The target was a hydrogenase maturation protease from Alphaproteobacteria.

Target sequence: MLLIGYGNPGRGDDGLGPAFSETMAAKGLPSWEIDTDYQLVAEHAFDVSQHDLVVFADAEIGASVPYSFREIKPGAQEVLGSHSLVPETVLALCQTLYGAEPRAYVLGISGKDFGEVKEGLSAEAQANLAEAEGFFLDWAGKLSACTA

Starting nanobody, numbered sequentially along the chain: QVQLVESGGGSVQAGGSLRLSCAASGQLSNIILFGWFRQAPGKEREGVAALLTSDGSAYYADSVKGRFTVSLDNAKNTVYLQMNSLKPEDTALYYCAARDPSLGSSSGGFGMHYWGQGTQVTVSA

Structure prediction before any mutation:
């Protein structure tokens, strides 16, 4: 299984994805490869193609508090001229270039403070992060128990 | 409905070049990605290149990086595959394909909804 936490730690709550994936890496989860990046790029499509399941973790403005968790399908890139990809586009490239069809999820962690160049999470984002960490550990644990 | 018509295939010696064309017609507004694929005799079909329609970004399989270039002419609705430094291993039937996510998961293995008929590329040693 693959976990990719992405976002910019220098932009307040946009650091939620990296903070999540770094915490999960420190716990040493068996059967999980864990990557932390500033943004999604096309090279992620190869890494995704090597796994049966992928979770993309990032910050979401205005999302359900404390987090949202959803299965996704390959889809459109909505932002013209953007150098970053969305998870659905990474999946589309994964299928196109490598023929792989992993199960994919987005864990969106609620945050509010993305606009300033600063490091550190808001107090609300830290609380939401803790809830998302608890959820993921429980979900990933149950996933391993149900794969028989 | 979308129609894709490939052209530009042929025979060439190793080290040579070819340019494939894929003329797209029909209702293209929902197409998010064009792909080039190839199938050599006795092998499975494989992805060669992808082009995102949103910004024209291009992506390549490792076996063709630096040798092949994909591009889109929006005025002609034509996707090109420029193939340089061709090798005998590039010999295959080449397909153009397009992805329309509004149609759901109707294709096998590659997520493509529309396919051309293919154009043959033969590279002799």
């Amino acid at each position: 299984m693959l976990l990719i936490g992405y976002g910019n730690p220098g932009r307040g709550d946009d650091g939620l994805g990296p903070a999540f994936s770094e915490t999960m890496a420190a716990k040493g989860l068996p059967s999980w490869e864990i990557d932390t990046d500033y943004q999604l790029v096309a090279e992620h499509a190869f890494d995704v193609s090597q796994h049966d399941l992928v979770v993309f973790a990032d910050a979401e403005i205005g999302a359900s508090v404390p987090y949202s968790f959803r299965e996704i399908k390959p889809g459109a890139q909505e932002v013209l001229g953007s150098h970053s990809l969305v998870p659905e586009t990474v999946l589309a490239l994964c299928q196109t270039l490598y023929g792989a069809e992993p199960r994919a999820y987005v864990l969106g962690i609620s945050g509010k403070d993305f606009g300033e160049v600063k490091e550190g999470l808001s107090a609300e984002a830290q609380a939401n992060l803790a809830e998302a960490e608890g959820f993921f550990l429980d979900w990933a644990g149950k996933l391993s128990a149900c794969t028989a | 409905q979308v129609q894709l018509v490939e052209s530009g295939g042929g025979s060439v010696q190793a080290g040579g070049s070819l340019r494939l064309s894929c003329a797209a017609s029909g209702q293209l507004s929902n197409i998010i990605l064009f792909g080039w694929f190839r199938q050599a005799p006795g092998k499975e079909r494989e992805g060669v290149a992808a082009l995102l329609t949103s910004d024209g970004s291009a992506y390549y399989a490792d076996s063709v990086k630096g040798r092949f270039t994909v591009s889109l002419d929006n005025a002609k609705n034509t996707v090109y595959l420029q193939m340089n430094s061709l090798k005998p291993e590039d010999t295959a039937l080449y397909y153009c394909a397009a992805r329309d996510p509004s149609l759901g998961s109707s294709s096998g293995g590659f997520g493509m909804h529309y396919w051309g008929q293919g154009t043959q590329v033969t590279v002799s040693a």

All structures and changes in binding described here were predicted by computation, and none was measured.

The first candidate combined L52I in CDR2 with F110G in CDR3 and ranked lower than the starting nanobody, which remained the template for further substitutions. L52 had only grazed target T89, while F110 had rested against target G99. The candidate could not be placed reliably on the target. Loss of the F110 ring was a plausible cost, although its effect could not be separated from that of L52I.

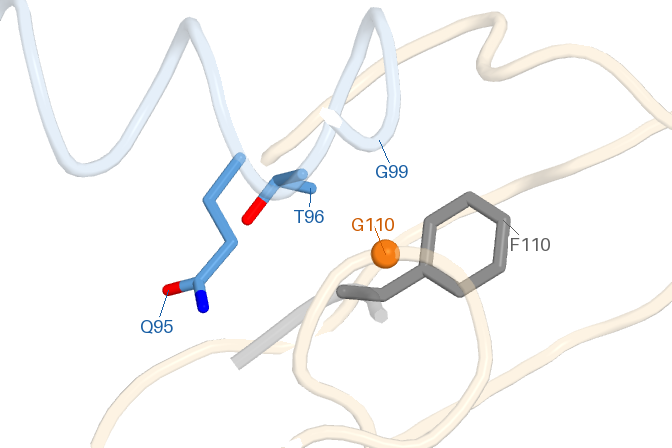
F110G near target Q95, T96 and G99, with the old side chain in gray, the new one in orange and target residues in blue. Here and below, any dashes link polar atoms that lie close in one sampled model; the text follows the consensus of the predictions, so the two can differ.

I32V in CDR1, together with L52I and Y59A in CDR2, was predicted to be tolerated, ranking about level with the template without replacing it. I32 had contacted target A76, and Y59 had lain against target A42 and L93. Alanine removed that aromatic surface, but with no dependable pose for the candidate, the contacts did not explain why the ranking held.

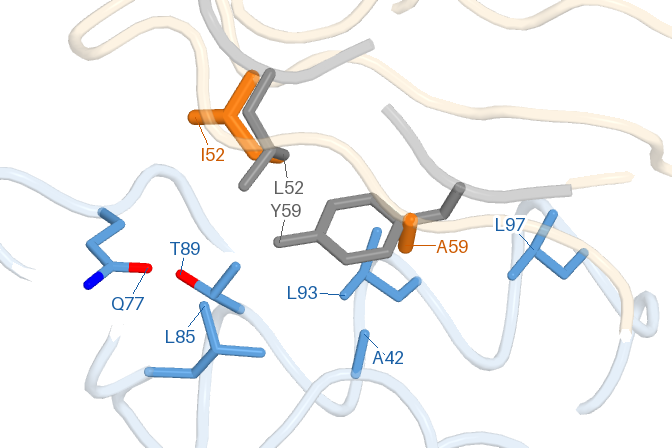
Y59A and L52I with target A42, Q77, L85, T89, L93 and L97.

L52F alone was predicted to stabilize the complex greatly. Where leucine had just reached target T89, phenylalanine packed against target loop residue A76 and helix residues T89, A92 and L93. Binder R99 also gained a contact with target P74. The broad, flat ring probably filled a largely nonpolar space between loop and helix that leucine had left open. This candidate became the template.

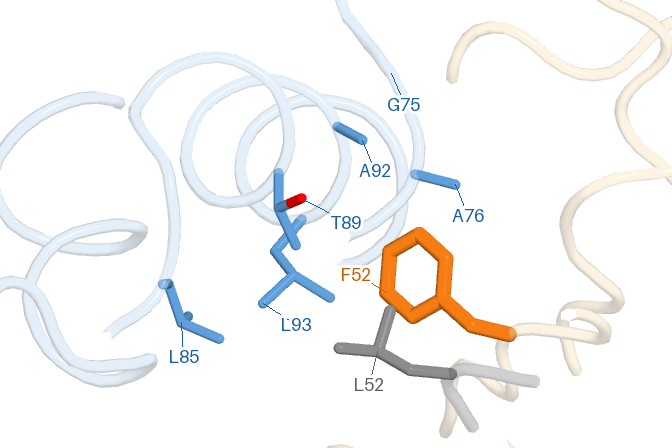
L52F among target G75, A76, L85, T89, A92 and L93.

F52I was strongly disfavored by the calculation. Isoleucine kept only a marginal contact with target T89 and gave up A76, A92 and L93, and binder R99 lost its contact with target P74. Isoleucine thus behaved much as leucine had, suggesting that hydrophobicity was not enough here without the reach and shape of the ring. F52 was retained.

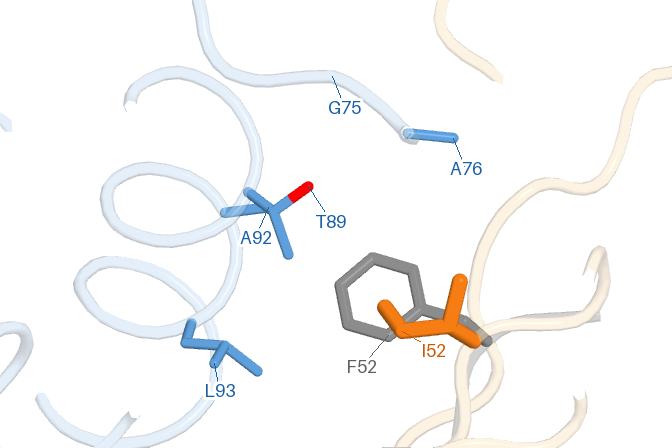
F52I beside target G75, A76, T89, A92 and L93.

A candidate carrying F52W and the CDR3 substitutions R99Q and M112L ranked far lower. In the template, R99 touched target P74 and hydrogen-bonded to Q95, and M112 lay against target T96. No convincing binding arrangement emerged for the candidate. Tryptophan may have been too large for the space that held F52, but either CDR3 change could also have contributed.

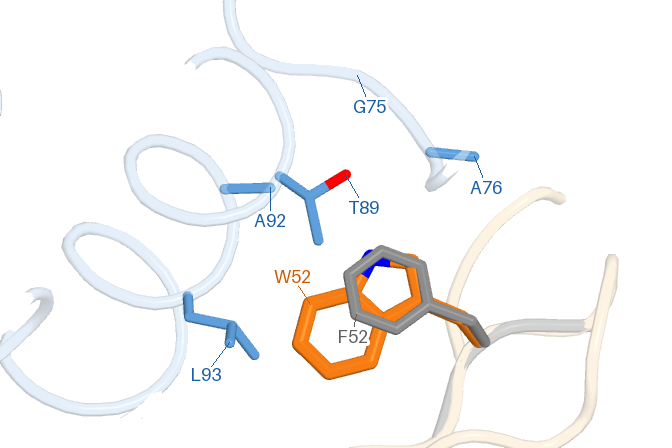
F52W laid onto the template's pose, with target G75, A76, T89, A92 and L93.

The single CDR2 substitution D55G was predicted to be harmful. Aspartate had packed against target L80, whereas glycine only brushed target E78. The likely cost was the removal of a side-chain contact with nothing substantial in its place, and glycine may also have made the binder loop more flexible.

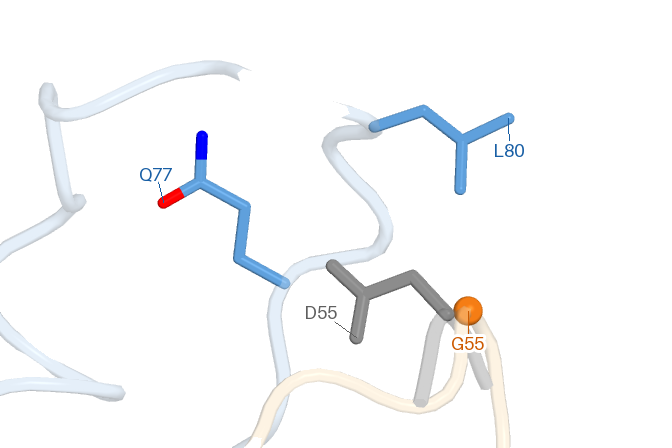
D55G near target Q77 and L80.

S54N, D55E and Y59R, all in CDR2, were together predicted to be severely damaging. S54 had made only glancing contact with target A76 and Q77, D55 had met target L80, and Y59 had covered target A42 and L93. The candidate's position on the target was uncertain. A charged arginine may have been a poor match for the nonpolar surface under Y59, though it was not tested separately.

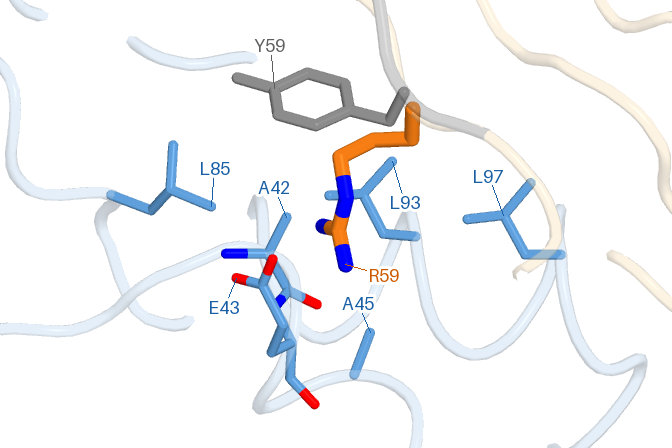
Y59R laid onto the template's pose, with target A42, E43, A45, L85, L93 and L97.

Pairing L28T in CDR1 with R99W in CDR3 gave a candidate that ranked far below the template. L28 had no consistent contact with the target, while R99 had engaged target P74 and Q95. No reliable pose was found, so this result alone could not distinguish a direct effect at position 99 from an indirect one on the shape of CDR1.

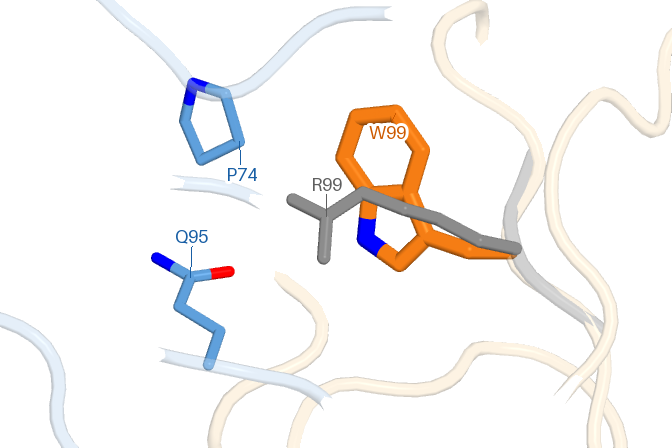
R99W laid onto the template's pose, with target P74 and Q95.

R99W combined with S105A and H113N, all in CDR3, was predicted to be advantageous. Tryptophan gave up the hydrogen bond to target Q95, kept the contact with P74 and added one with A92, plausibly extending the nonpolar patch around binder F52. Binder positions 105 and 113 made no lasting target contact before or after. W99 offered the most visible explanation, but it was not isolated, and its poor showing alongside L28T indicated that the accompanying changes mattered. All three substitutions entered the template.

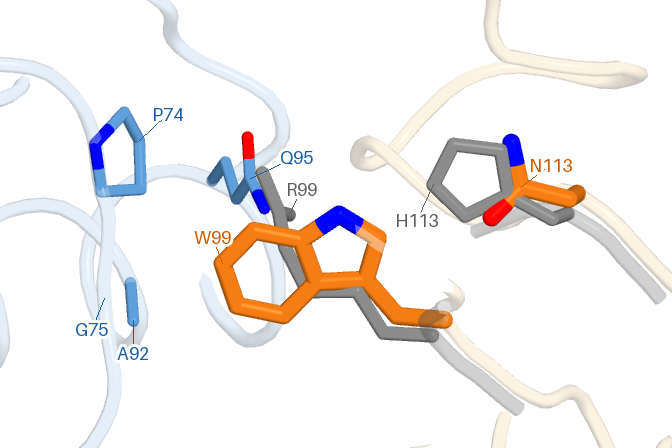
R99W and H113N with target P74, G75, A92 and Q95.

The calculation disfavored the combination of F52M, D55S and F110D. In the template, these positions had engaged the target patch around A92, target L80, and target Y98 and G99, respectively. The candidate was modelled in a different pose, with M52 against target Y105 and W139, S55 hydrogen-bonded to target E71, and D110 just reaching target A145. Removing both aromatic rings may have left too little to hold the nanobody at its earlier site.

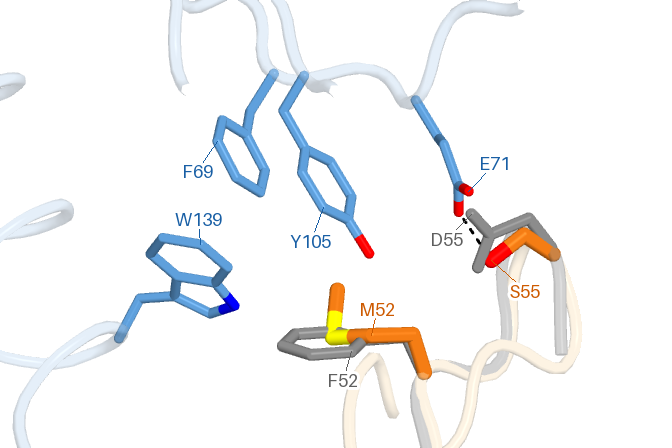
F52M and D55S with target F69, E71, Y105 and W139, the old binder laid onto the new pose.

F52M with G111I in CDR3 was predicted to destabilize the complex severely. G111 had sat just within reach of target Q95 and E101, and the candidate had no well-defined pose. Flexible methionine may have failed to reproduce the packing of the F52 ring, and a branched side chain in place of glycine could have crowded or reshaped CDR3.

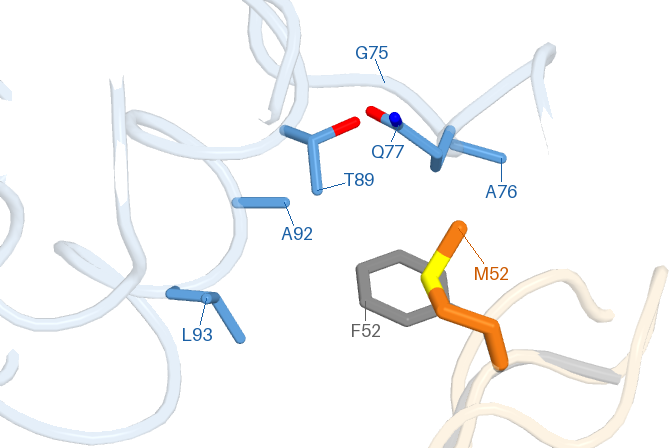
F52M laid onto the template's pose, with target G75, A76, Q77, T89, A92 and L93.

The CDR2 pair S54T and Y59D ranked much lower than the template. S54 had scarcely touched target Q77, whereas Y59 had packed against target A42 and L93. Burying a carboxylate against those nonpolar helix residues would be expected to be costly, but the paired change and the lack of a trustworthy pose left that an inference.

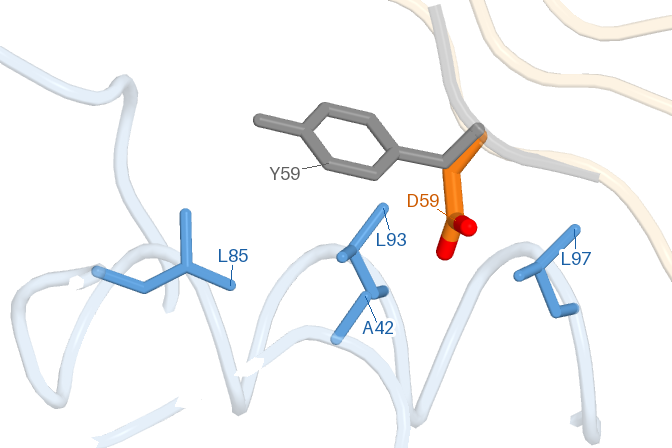
Y59D laid onto the template's pose, with target A42, L85, L93 and L97.

I32V in CDR1 with D55S in CDR2 was predicted to be helpful. The smaller valine preserved the contact with target A76. Serine exchanged aspartate's packing against target L80 for a hydrogen bond to target E78, and binder F110 gained a contact with target Q95. A neutral hydroxyl probably suited the nearby glutamate better than another negative charge did, while offering a side-chain interaction that glycine could not. Neither substitution was tested alone, and both were carried into the template.

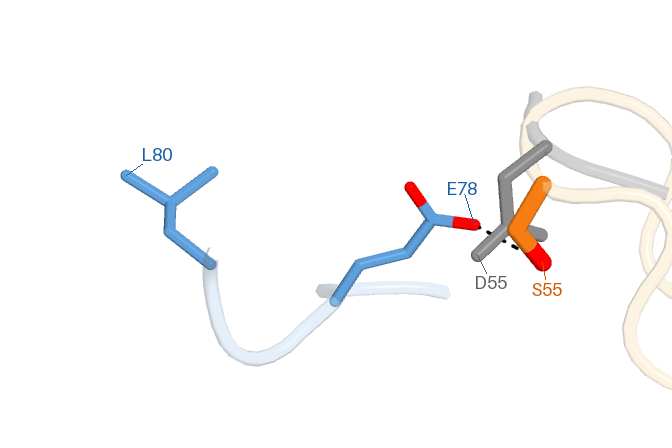
D55S beside target E78 and L80.

F52G was predicted to be highly damaging. It removed the whole side chain that had bridged target A76, T89, A92 and L93, and the nanobody no longer settled into a credible pose. Even with W99 and S55 present, the modelled interface appeared to depend on this ring.

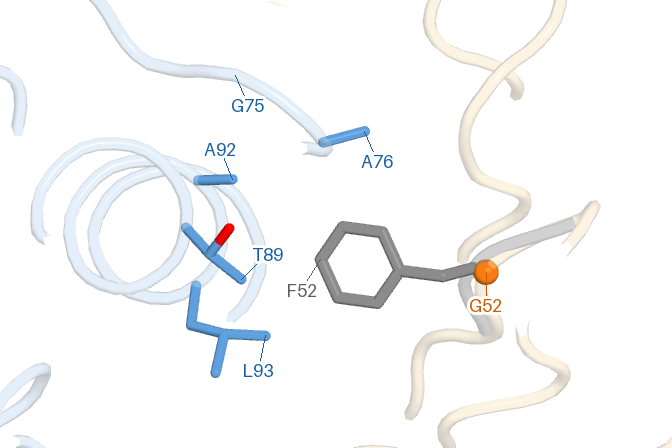
F52G laid onto the template's pose, with target G75, A76, T89, A92 and L93.

The calculation strongly disfavored L33Y in CDR1 combined with S54I and Y59W in CDR2. In the template, L33 only skimmed target T96, S54 had no persistent contact, and Y59 lay on target A42 and L93. Every substitution added bulk, so crowding was a possible cause, but there was no reliable pose in which to locate a clash.

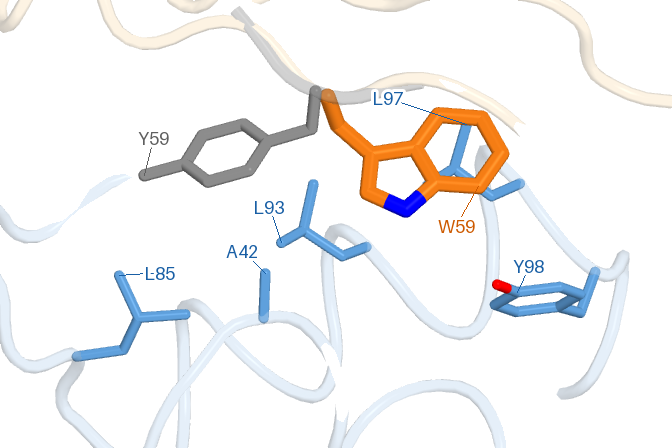
Y59W laid onto the template's pose, with target A42, L85, L93, L97 and Y98.

With S54G and Y59L, the next candidate ranked far lower. Leucine kept a nonpolar side chain at the position that had faced target A42 and L93, yet the binding arrangement became uncertain. Since Y59A had been tolerated in an earlier background, loss of the ring was not a complete explanation. Leucine's branched shape or a looser CDR2 backbone at G54 might have contributed.

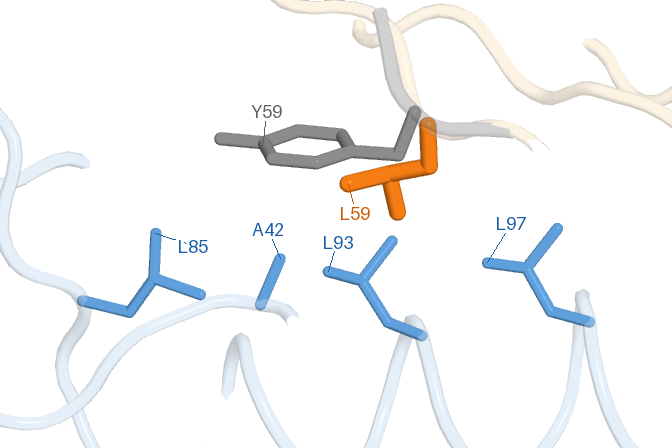
Y59L laid onto the template's pose, with target A42, L85, L93 and L97.

F110W in CDR3 was predicted to destabilize the complex. Phenylalanine had packed against target Q95, T96, Y98 and G99, where the helix runs into a loop. Tryptophan kept T96, Y98 and G99 but lost Q95, suggesting that the larger ring fitted this helix end less closely. The template kept F110.

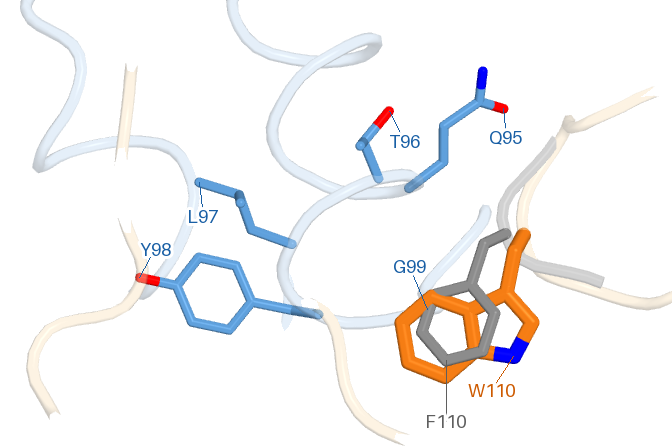
F110W with target Q95, T96, L97, Y98 and G99.

The best design overall carried I32V, L52F, D55S, R99W, S105A and H113N. It ranked far higher than the starting nanobody, and its interface was predicted with confidence.

Final sequence: QVQLVESGGGSVQAGGSLRLSCAASGQLSNIVLFGWFRQAPGKEREGVAALFTSSGSAYYADSVKGRFTVSLDNAKNTVYLQMNSLKPEDTALYYCAAWDPSLGASSGGFGMNYWGQGTQVTVSA

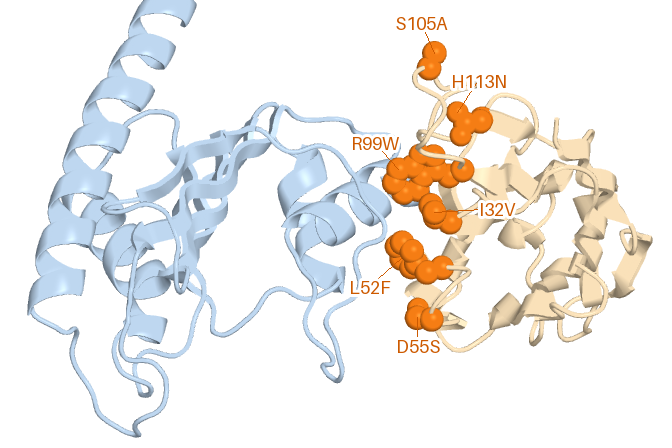
The whole final complex, with the target in pale blue, the binder in pale orange and side chains that differ from the start as orange spheres.

Taken together, the predictions favored a binder that laid well-fitted aromatic side chains along the target helix from T89 to Y98 and the loop from P74 to A76. The clearest preference was for phenylalanine at binder position 52, against target A76, T89, A92 and L93, where leucine, isoleucine and glycine all ranked far lower. Phenylalanine was also preferred to tryptophan at binder position 110, at the end of the helix. Support for W99 against target P74, G75 and A92, and for Y59 against target A42 and L93, was less direct because those positions changed only in combinations.

Around these rings, the favored design placed a small nonpolar V32 on target A76 and a neutral hydrogen-bond donor, S55, beside target E78. Binder F37, A50 and M112 surrounded target T96, and framework residue K65 formed a salt bridge with target E43. The predictions argued against replacing F52, enlarging F110 or putting glycine at position 55. With less certainty about the cause, they also disfavored candidates that removed the ring at 110, placed a charge at 59 or changed 54 and 59 together.